Nanobody mutations against a BrnT family toxin

A tyrosine on one strand of the target, a bacterial BrnT family toxin, is the landmark of this site: side chains from the framework, CDR2 and CDR3 of the starting binder all gather around it. The binder is a 126-residue nanobody (VHH). Nothing here is measured in the lab; both the structures and the effects of mutations are computed.

Target sequence: MTVKKLIWDGWNIEHIARHNVTKDEVEELCTYQPIVEKGYGGRIRLIGPTNSGRMLGIVLAPKSDKIYYVVTARPASRKERKAYEQKNTKI

Starting design: QVQLQESGGGLVQAGGSLRLSCAASGSDVDIVLAGWYRQAPGKEREFVAGIDGPGSAAYADSVKGRFTISRDNAKNTVYLQMNSLKPEDTAVYYCAVSPDEVDDDVDDDNGWFDYWGQGTQVTVSS

Backbone model:
Amino acid sequence: MTVKKLIWDGWNIEHIARHNVTKDEVEELCTYQPIVEKGYGGRIRLIGPTNSGRMLGIVLAPKSDKIYYVVTARPASRKERKAYEQKNTKI
Amino acid sequence: QVQLQESGGGLVQAGGSLRLSCAASGSDVDIVLAGWYRQAPGKEREFVAGIDGPGSAAYADSVKGRFTISRDNAKNTVYLQMNSLKPEDTAVYYCAVSPDEVDDDVDDDNGWFDYWGQGTQVTVSS
């Protein structure tokens, strides 16, 4: 899976700011292509840490080829953090 | 914690219509993702319709053109308008949502959505 571009508007920037998540943090995670879960309508979930170690869960909706709208970004749930840790630390 | 109350199910003749409602209650919670799933006897639960925060909707092929998902953010309520109903639409319909903020006590295997309703029966007679 490759993300070429993220689409930002006033709504999604303000929405993720409620969780103290910045546009730059979301862009950072998409560069590393962390754990991906697939949902309905081509939506995907990315799970992983920022450079500071903060674990985020991000939902993206497809707009066009490899171009996604950021639906939400928030601290990863307990389930999501466990899944990331198991796959990335070779527990 | 988010609680979901589904309503609007029942018995209807083929060709008829029903409108399902799913009201979310709890702490000041904003719904970001919402969807409807259904499960017929002896079958796996299947996706029906979903809508996200900007209001973009997606539908299963089997219901496109007949079903419409919508939401009322002021009431934290999600709707499924079901038209031109067929006997194969008979199932228990489940509402599912993901709010802006999630309690870490949420069940381990919630799938794509954080919270699920109890289900409402829709029966379409021929």

Numbering runs sequentially along each chain and follows no antibody scheme. The tyrosine is target Y40, met by binder F47, A58, W112 and F113. CDR2 also reaches the aromatic target residues W11 and Y69, while binder aspartates pair with target R18, R43, R74 and R78. Each mutant is built from and compared with the reference, the best design so far, which is initially the starting design.

1. Against the target, P54L/W112F is predicted to perform on par with the reference. In CDR2, leucine rests against target W11 and Y69 as proline does. In CDR3, tryptophan lies along target E37 to Y40 and R43 to R45. Phenylalanine covers all of this except E37 and keeps the backbone hydrogen bond to R45, so the smaller ring seems sufficient. Other polar contacts come and go, and the reference stays.

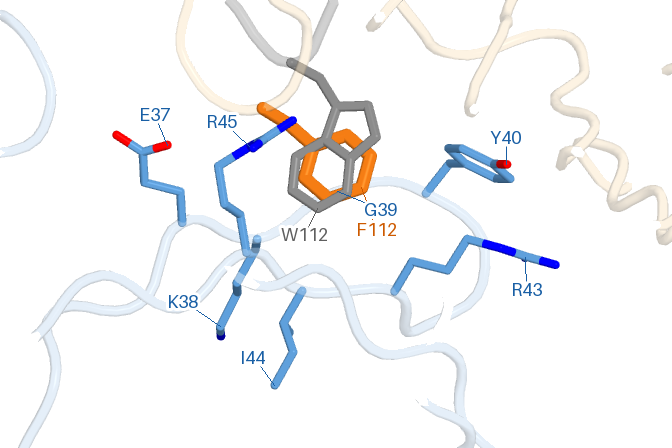
Binder W112F, with the old side chain in gray, the new one in orange, and target E37 to Y40 and R43 to R45 in blue. These views use one predicted model apiece and draw its polar contacts as dashes; a bond that most other predictions lack is treated as absent in the text.

2. In the predictions, I51A/G53R appears to be neutral. Position 51 in CDR2 only grazes target Y40 with either side chain. Arginine at 53 lies against target W11 and Y69, where glycine offers almost nothing, but neighbouring binder P54 loses Y69. One contact may simply be traded for another. Neither mutation is kept.

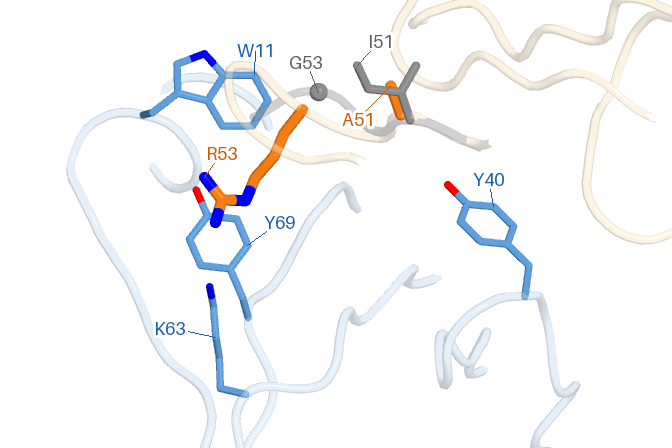
Binder I51A/G53R with target W11, Y40, K63 and Y69.

3. Predicted affinity after G50L/G53D stands far below that of the reference. Both CDR2 glycines are just within reach of the target, G50 at Y40 and G53 at W11 and V71. The mutant cannot be placed reliably on the target, so there are no new contacts to read. Leucine may be too bulky at 50, or aspartate may bring charge to a nonpolar patch, but the two effects cannot be separated. Both mutations are dropped.

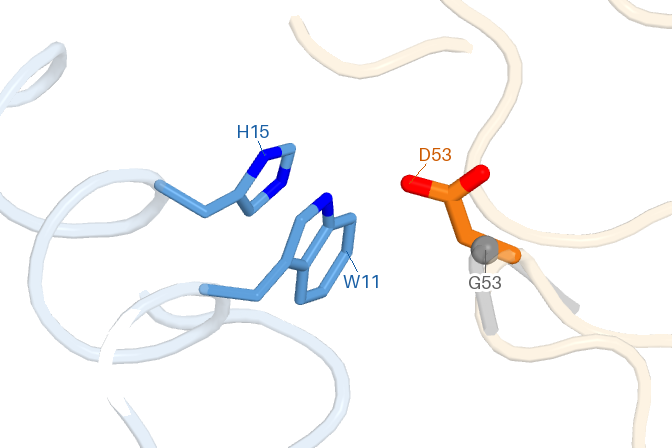
Binder G53D with target W11 and H15.

4. W112F alone is likely neutral for binding, by prediction, relative to the reference. As in mutant 1, phenylalanine gives up target E37 and K38 or their vicinity while holding G39, Y40, R43, I44 and R45, and the backbone hydrogen bond to R45 remains. The extra reach of tryptophan apparently adds little on these strands. The starting design is still the reference.

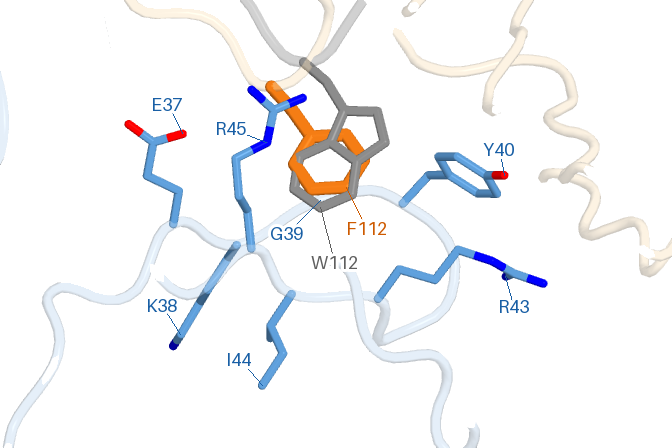
Binder W112F with target E37 to Y40 and R43 to R45.

5. The computed outcome of D104Y/F113Y is a less stable complex. In the reference CDR3, D104 leans on target R78 and makes a backbone hydrogen bond to it, while F113 sits against target Y40. The mutant has no trustworthy binding geometry. Losing an acid beside an arginine could cost something, as could adding a hydroxyl to a packed ring, but contacts cannot settle the matter. The pair is discarded.

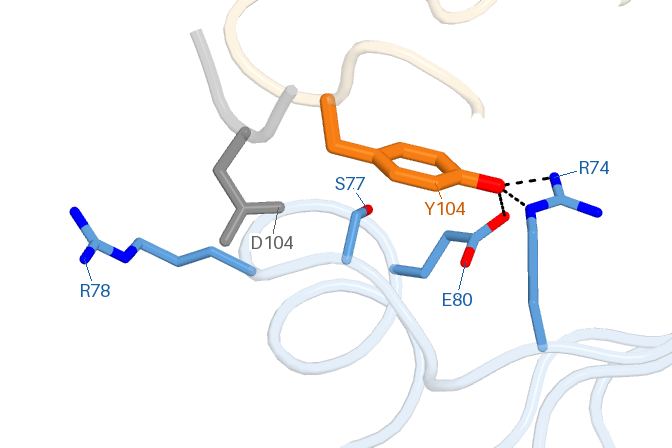
Binder D104Y with target R74, S77, R78 and E80.

6. S98I/W112F, built from the reference, is predicted to be the stronger binder. Serine 98 in CDR3 has no lasting contact with the target, whereas isoleucine reaches the hydrophobic target V59, which F112 now touches too. Binder L33 moves from V59 to target Y40, binder I51 gains a backbone hydrogen bond to Y40, and binder D114 gains a salt bridge with target R45. Since W112F alone is neutral, the gain points to S98I, probably through better nonpolar packing. Both mutations enter the new reference.

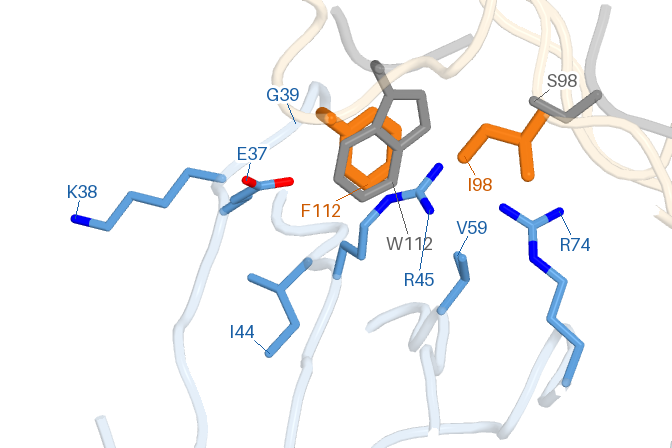
Binder S98I/W112F with target E37, K38, G39, I44, R45, V59 and R74.

7. G50H/F113E is predicted to perform far worse against the target than the reference. Histidine at 50 presses on target R43, and glutamate at 113 abandons the aromatic contact with target Y40, merely brushing R45. The binder shifts on the target: its L33 and I51 lose Y40, and its D52 loses the salt bridge with R43, although framework Y37 picks up Y40. Crowding at 50, the missing ring at 113, or both could be responsible. Neither is kept.

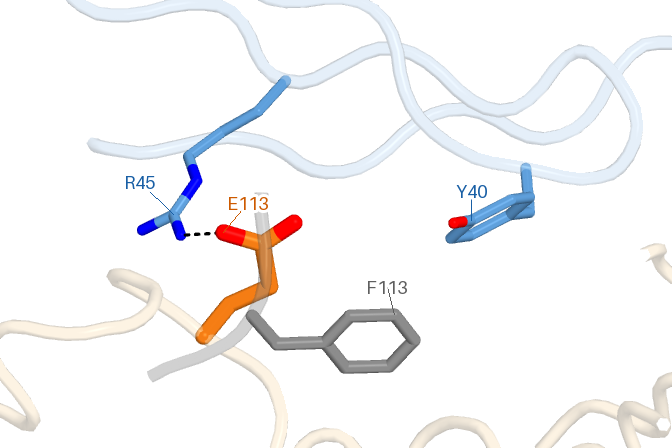
Binder F113E with target Y40 and R45.

8. As modelled, I98N appears to compromise binding. Asparagine is close to isoleucine in size but polar, and it leaves target V59 for a glancing contact with R45. Binder L33 returns to V59, evidently without making up the loss. This single mutation supports the inference that position 98 needs a hydrophobic side chain, and the reference retains I98.

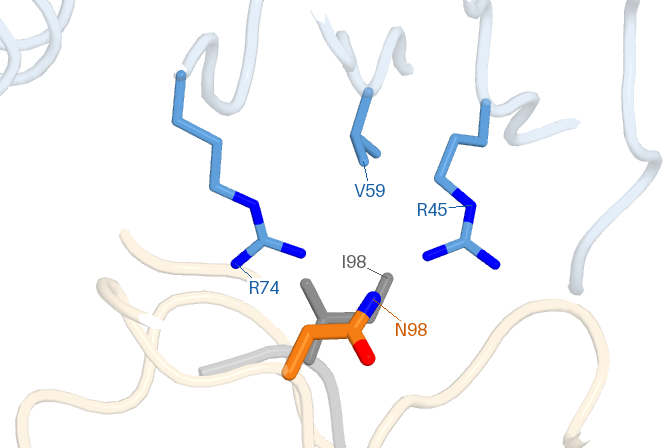
Binder I98N with target R45, V59 and R74.

9. Computed affinity after G53I stands above that of the reference. Glycine 53 has no persistent target contact in the reference, while isoleucine settles against target W11, and the other contacts are unchanged. A branched hydrocarbon suits an indole ring, and unlike the arginine of mutant 2 it adds this contact without costing binder P54 its own, which may explain the difference. G53I is carried forward.

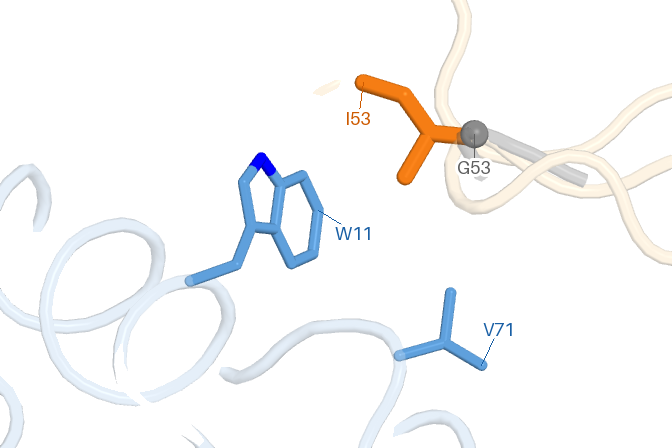
Binder G53I with target W11 and V71.

10. Relative to the reference, D105E/N110V is expected to be neutral for binding. Neither acid at CDR3 position 105 holds a steady contact in this background. Valine at 110 nestles against target K79, E80 and A83, where asparagine only skims K79. The added packing brings no evident benefit, perhaps because that surface is largely charged. The reference is unchanged.

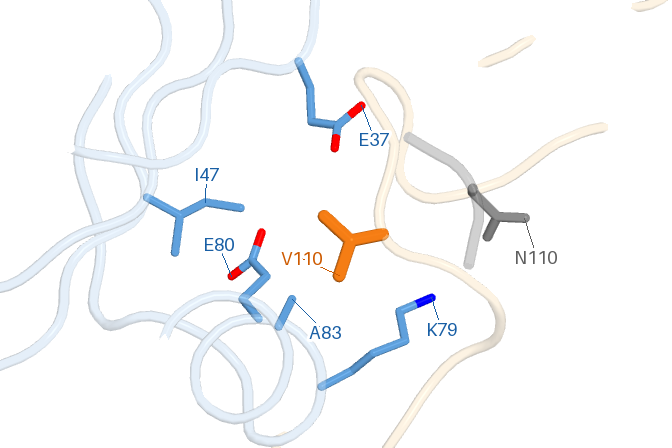
Binder N110V, with the old binder laid onto the new pose, and target E37, I47, K79, E80 and A83.

11. The predicted outcome of A58T/F112V is a greatly destabilized complex. Threonine 58 in CDR2 stays on target Y40 and adds a hydrogen bond to R43. Valine 112 keeps the backbone hydrogen bond to target R45 but loses all the ring's packing across K38 to Y40, R43 to R45 and V59. That loss is the likelier cause, though neither mutation is tested alone. Both are dropped.

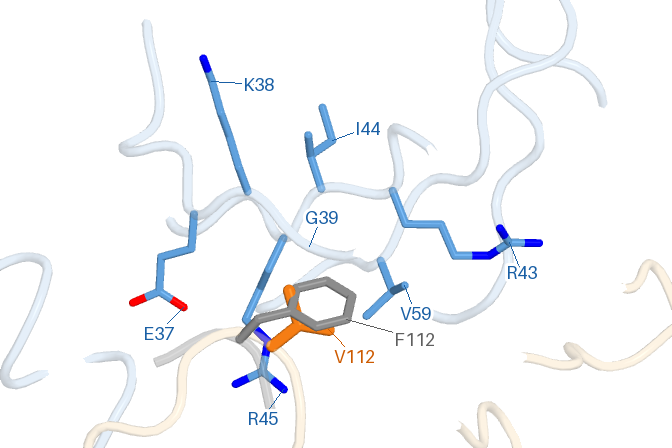
Binder F112V with target E37, K38, G39, R43, I44, R45 and V59.

12. V32P/I98N, made from the reference, is modelled as much the weaker binder. Proline in CDR1 touches target T72 as valine does. Asparagine 98 again loses target V59, this time forming a hydrogen bond to R45, and binder D100 exchanges a hydrogen bond to target H19 for one to T72. I98N is already unfavorable alone; the larger drop may reflect proline's backbone constraint or the changed background. The reference stays.

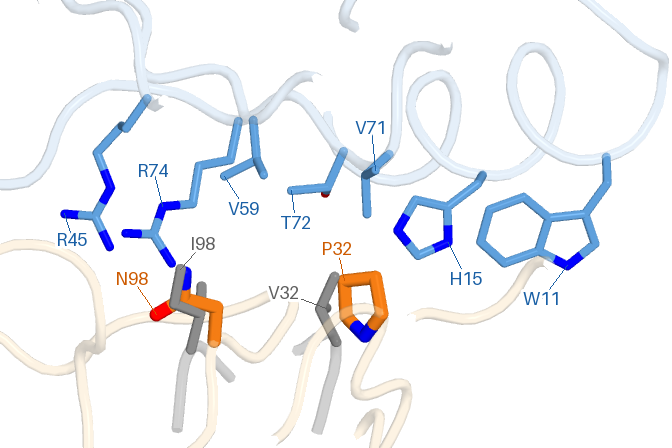
Binder V32P/I98N with target W11, H15, R45, V59, V71, T72 and R74.

13. Expected affinity after D104N/F113I falls below that of the reference. Asparagine 104 preserves the hydrogen bonds with target R78 but, being uncharged, loses the salt bridge with R81. Isoleucine 113 leaves target Y40 and makes a backbone hydrogen bond to K79, while binder P99 loses its backbone bond to target R74. Either the lost charge or the lost ring could matter, and neither mutation is kept.

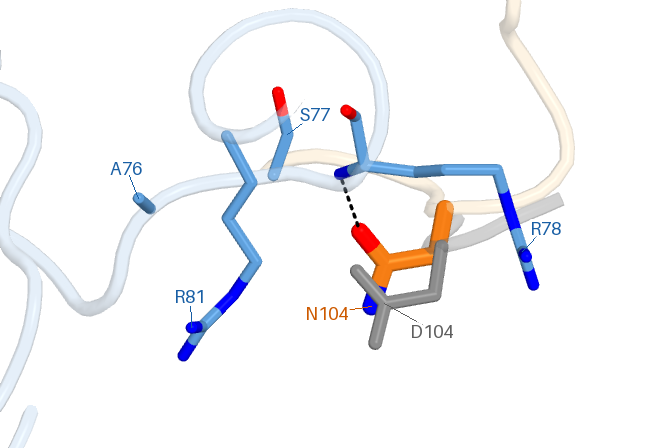
Binder D104N with target A76, S77, R78 and R81.

14. In the computed complex, P54L/S56A appears to boost binding. Leucine 54 takes over proline's contacts with target W11 and Y69, and CDR2 position 56 stays at the fringe of target R43. Binder D100 gains a hydrogen bond to target T72, while binder D52 loses its salt bridge with R43. These contacts do not clearly explain the gain. P54L shows no benefit in mutant 1, so S56A or the new background, including I53 next door, may matter. Both mutations join the reference.

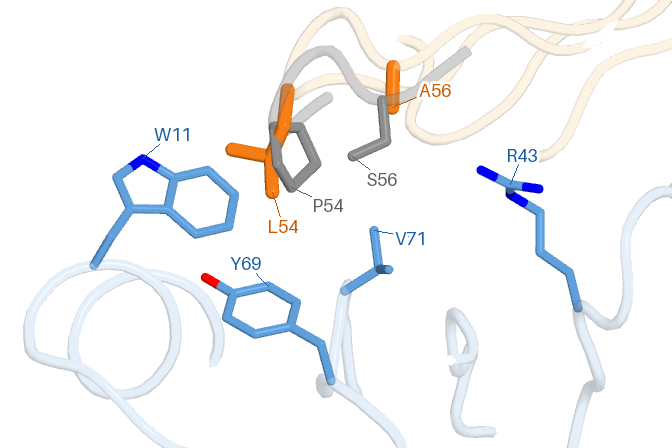
Binder P54L/S56A with target W11, R43, Y69 and V71.

15. Predicted affinity after D28N stands level with that of the reference. This CDR1 position makes no sustained target contact as either aspartate or asparagine, so its charge probably contributes little. The mutation is not kept.

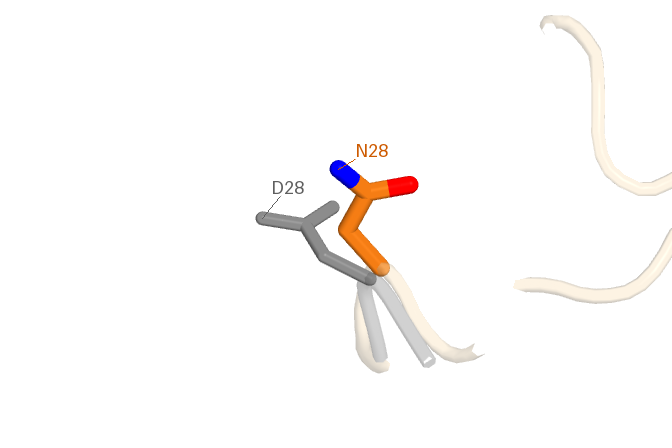
Binder D28N, with no target residue close enough to be drawn.

16. N110S is predicted to be neutral for binding relative to the reference. Serine turns a faint contact with target K79 into a hydrogen bond. Such a bond may gain little in competition with water, and together with mutant 10 this suggests a tolerant position. N110 stays.

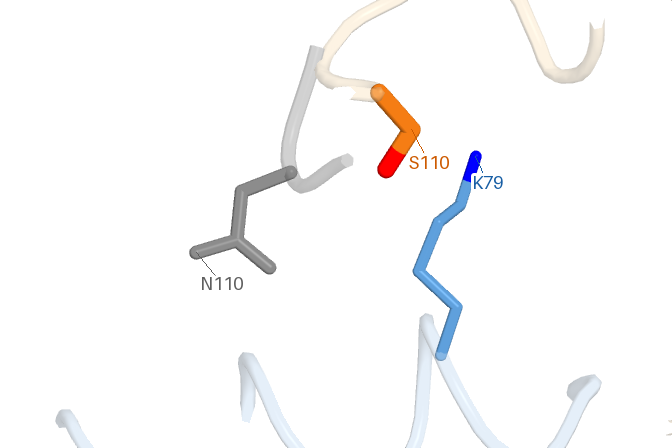
Binder N110S, with the old binder laid onto the new pose, and target K79.

The best design overall is mutant 14, which carries G53I/P54L/S56A/S98I/W112F. It is predicted to bind far better than the starting design, and its interface is modelled with confidence.

Final design: QVQLQESGGGLVQAGGSLRLSCAASGSDVDIVLAGWYRQAPGKEREFVAGIDILGAAAYADSVKGRFTISRDNAKNTVYLQMNSLKPEDTAVYYCAVIPDEVDDDVDDDNGFFDYWGQGTQVTVSS

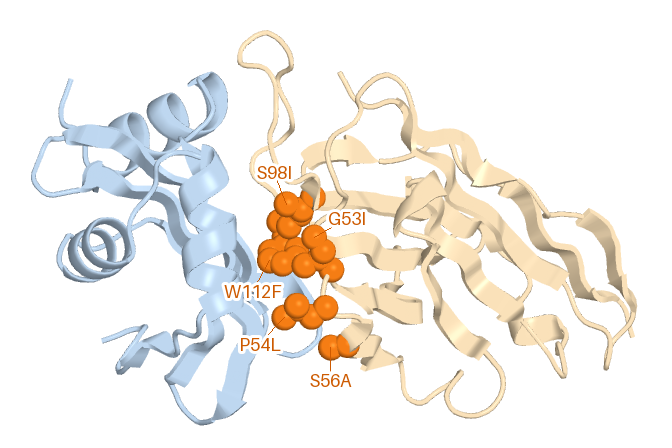
The whole final complex, with the target in pale blue, the binder in pale orange and the side chains that differ from the start as orange spheres.

The predictions favor a binder that encloses target Y40 with nonpolar side chains, here L33, F47, A58, F112 and F113. They favor an aromatic ring at binder 112, where phenylalanine and tryptophan do about equally well, and a hydrophobic residue at 98 to reach target V59. In CDR2, isoleucine at 53 and a nonpolar neighbour at 54 cover target W11 and Y69. Acids meet the basic parts of the site: binder D30 and D100 pair with target R18, D100 also bonds to H15 and H19, and binder D114 pairs with target R45 and R74, though no mutant tests these acids.

The predictions disfavor a polar residue at binder 98. On the weaker evidence of paired mutations, they also argue against bulk at 50, an acid at 53, a small side chain at 112, and replacing D104 or F113. The changes tried at binder 28, 105 and 110 make little predicted difference.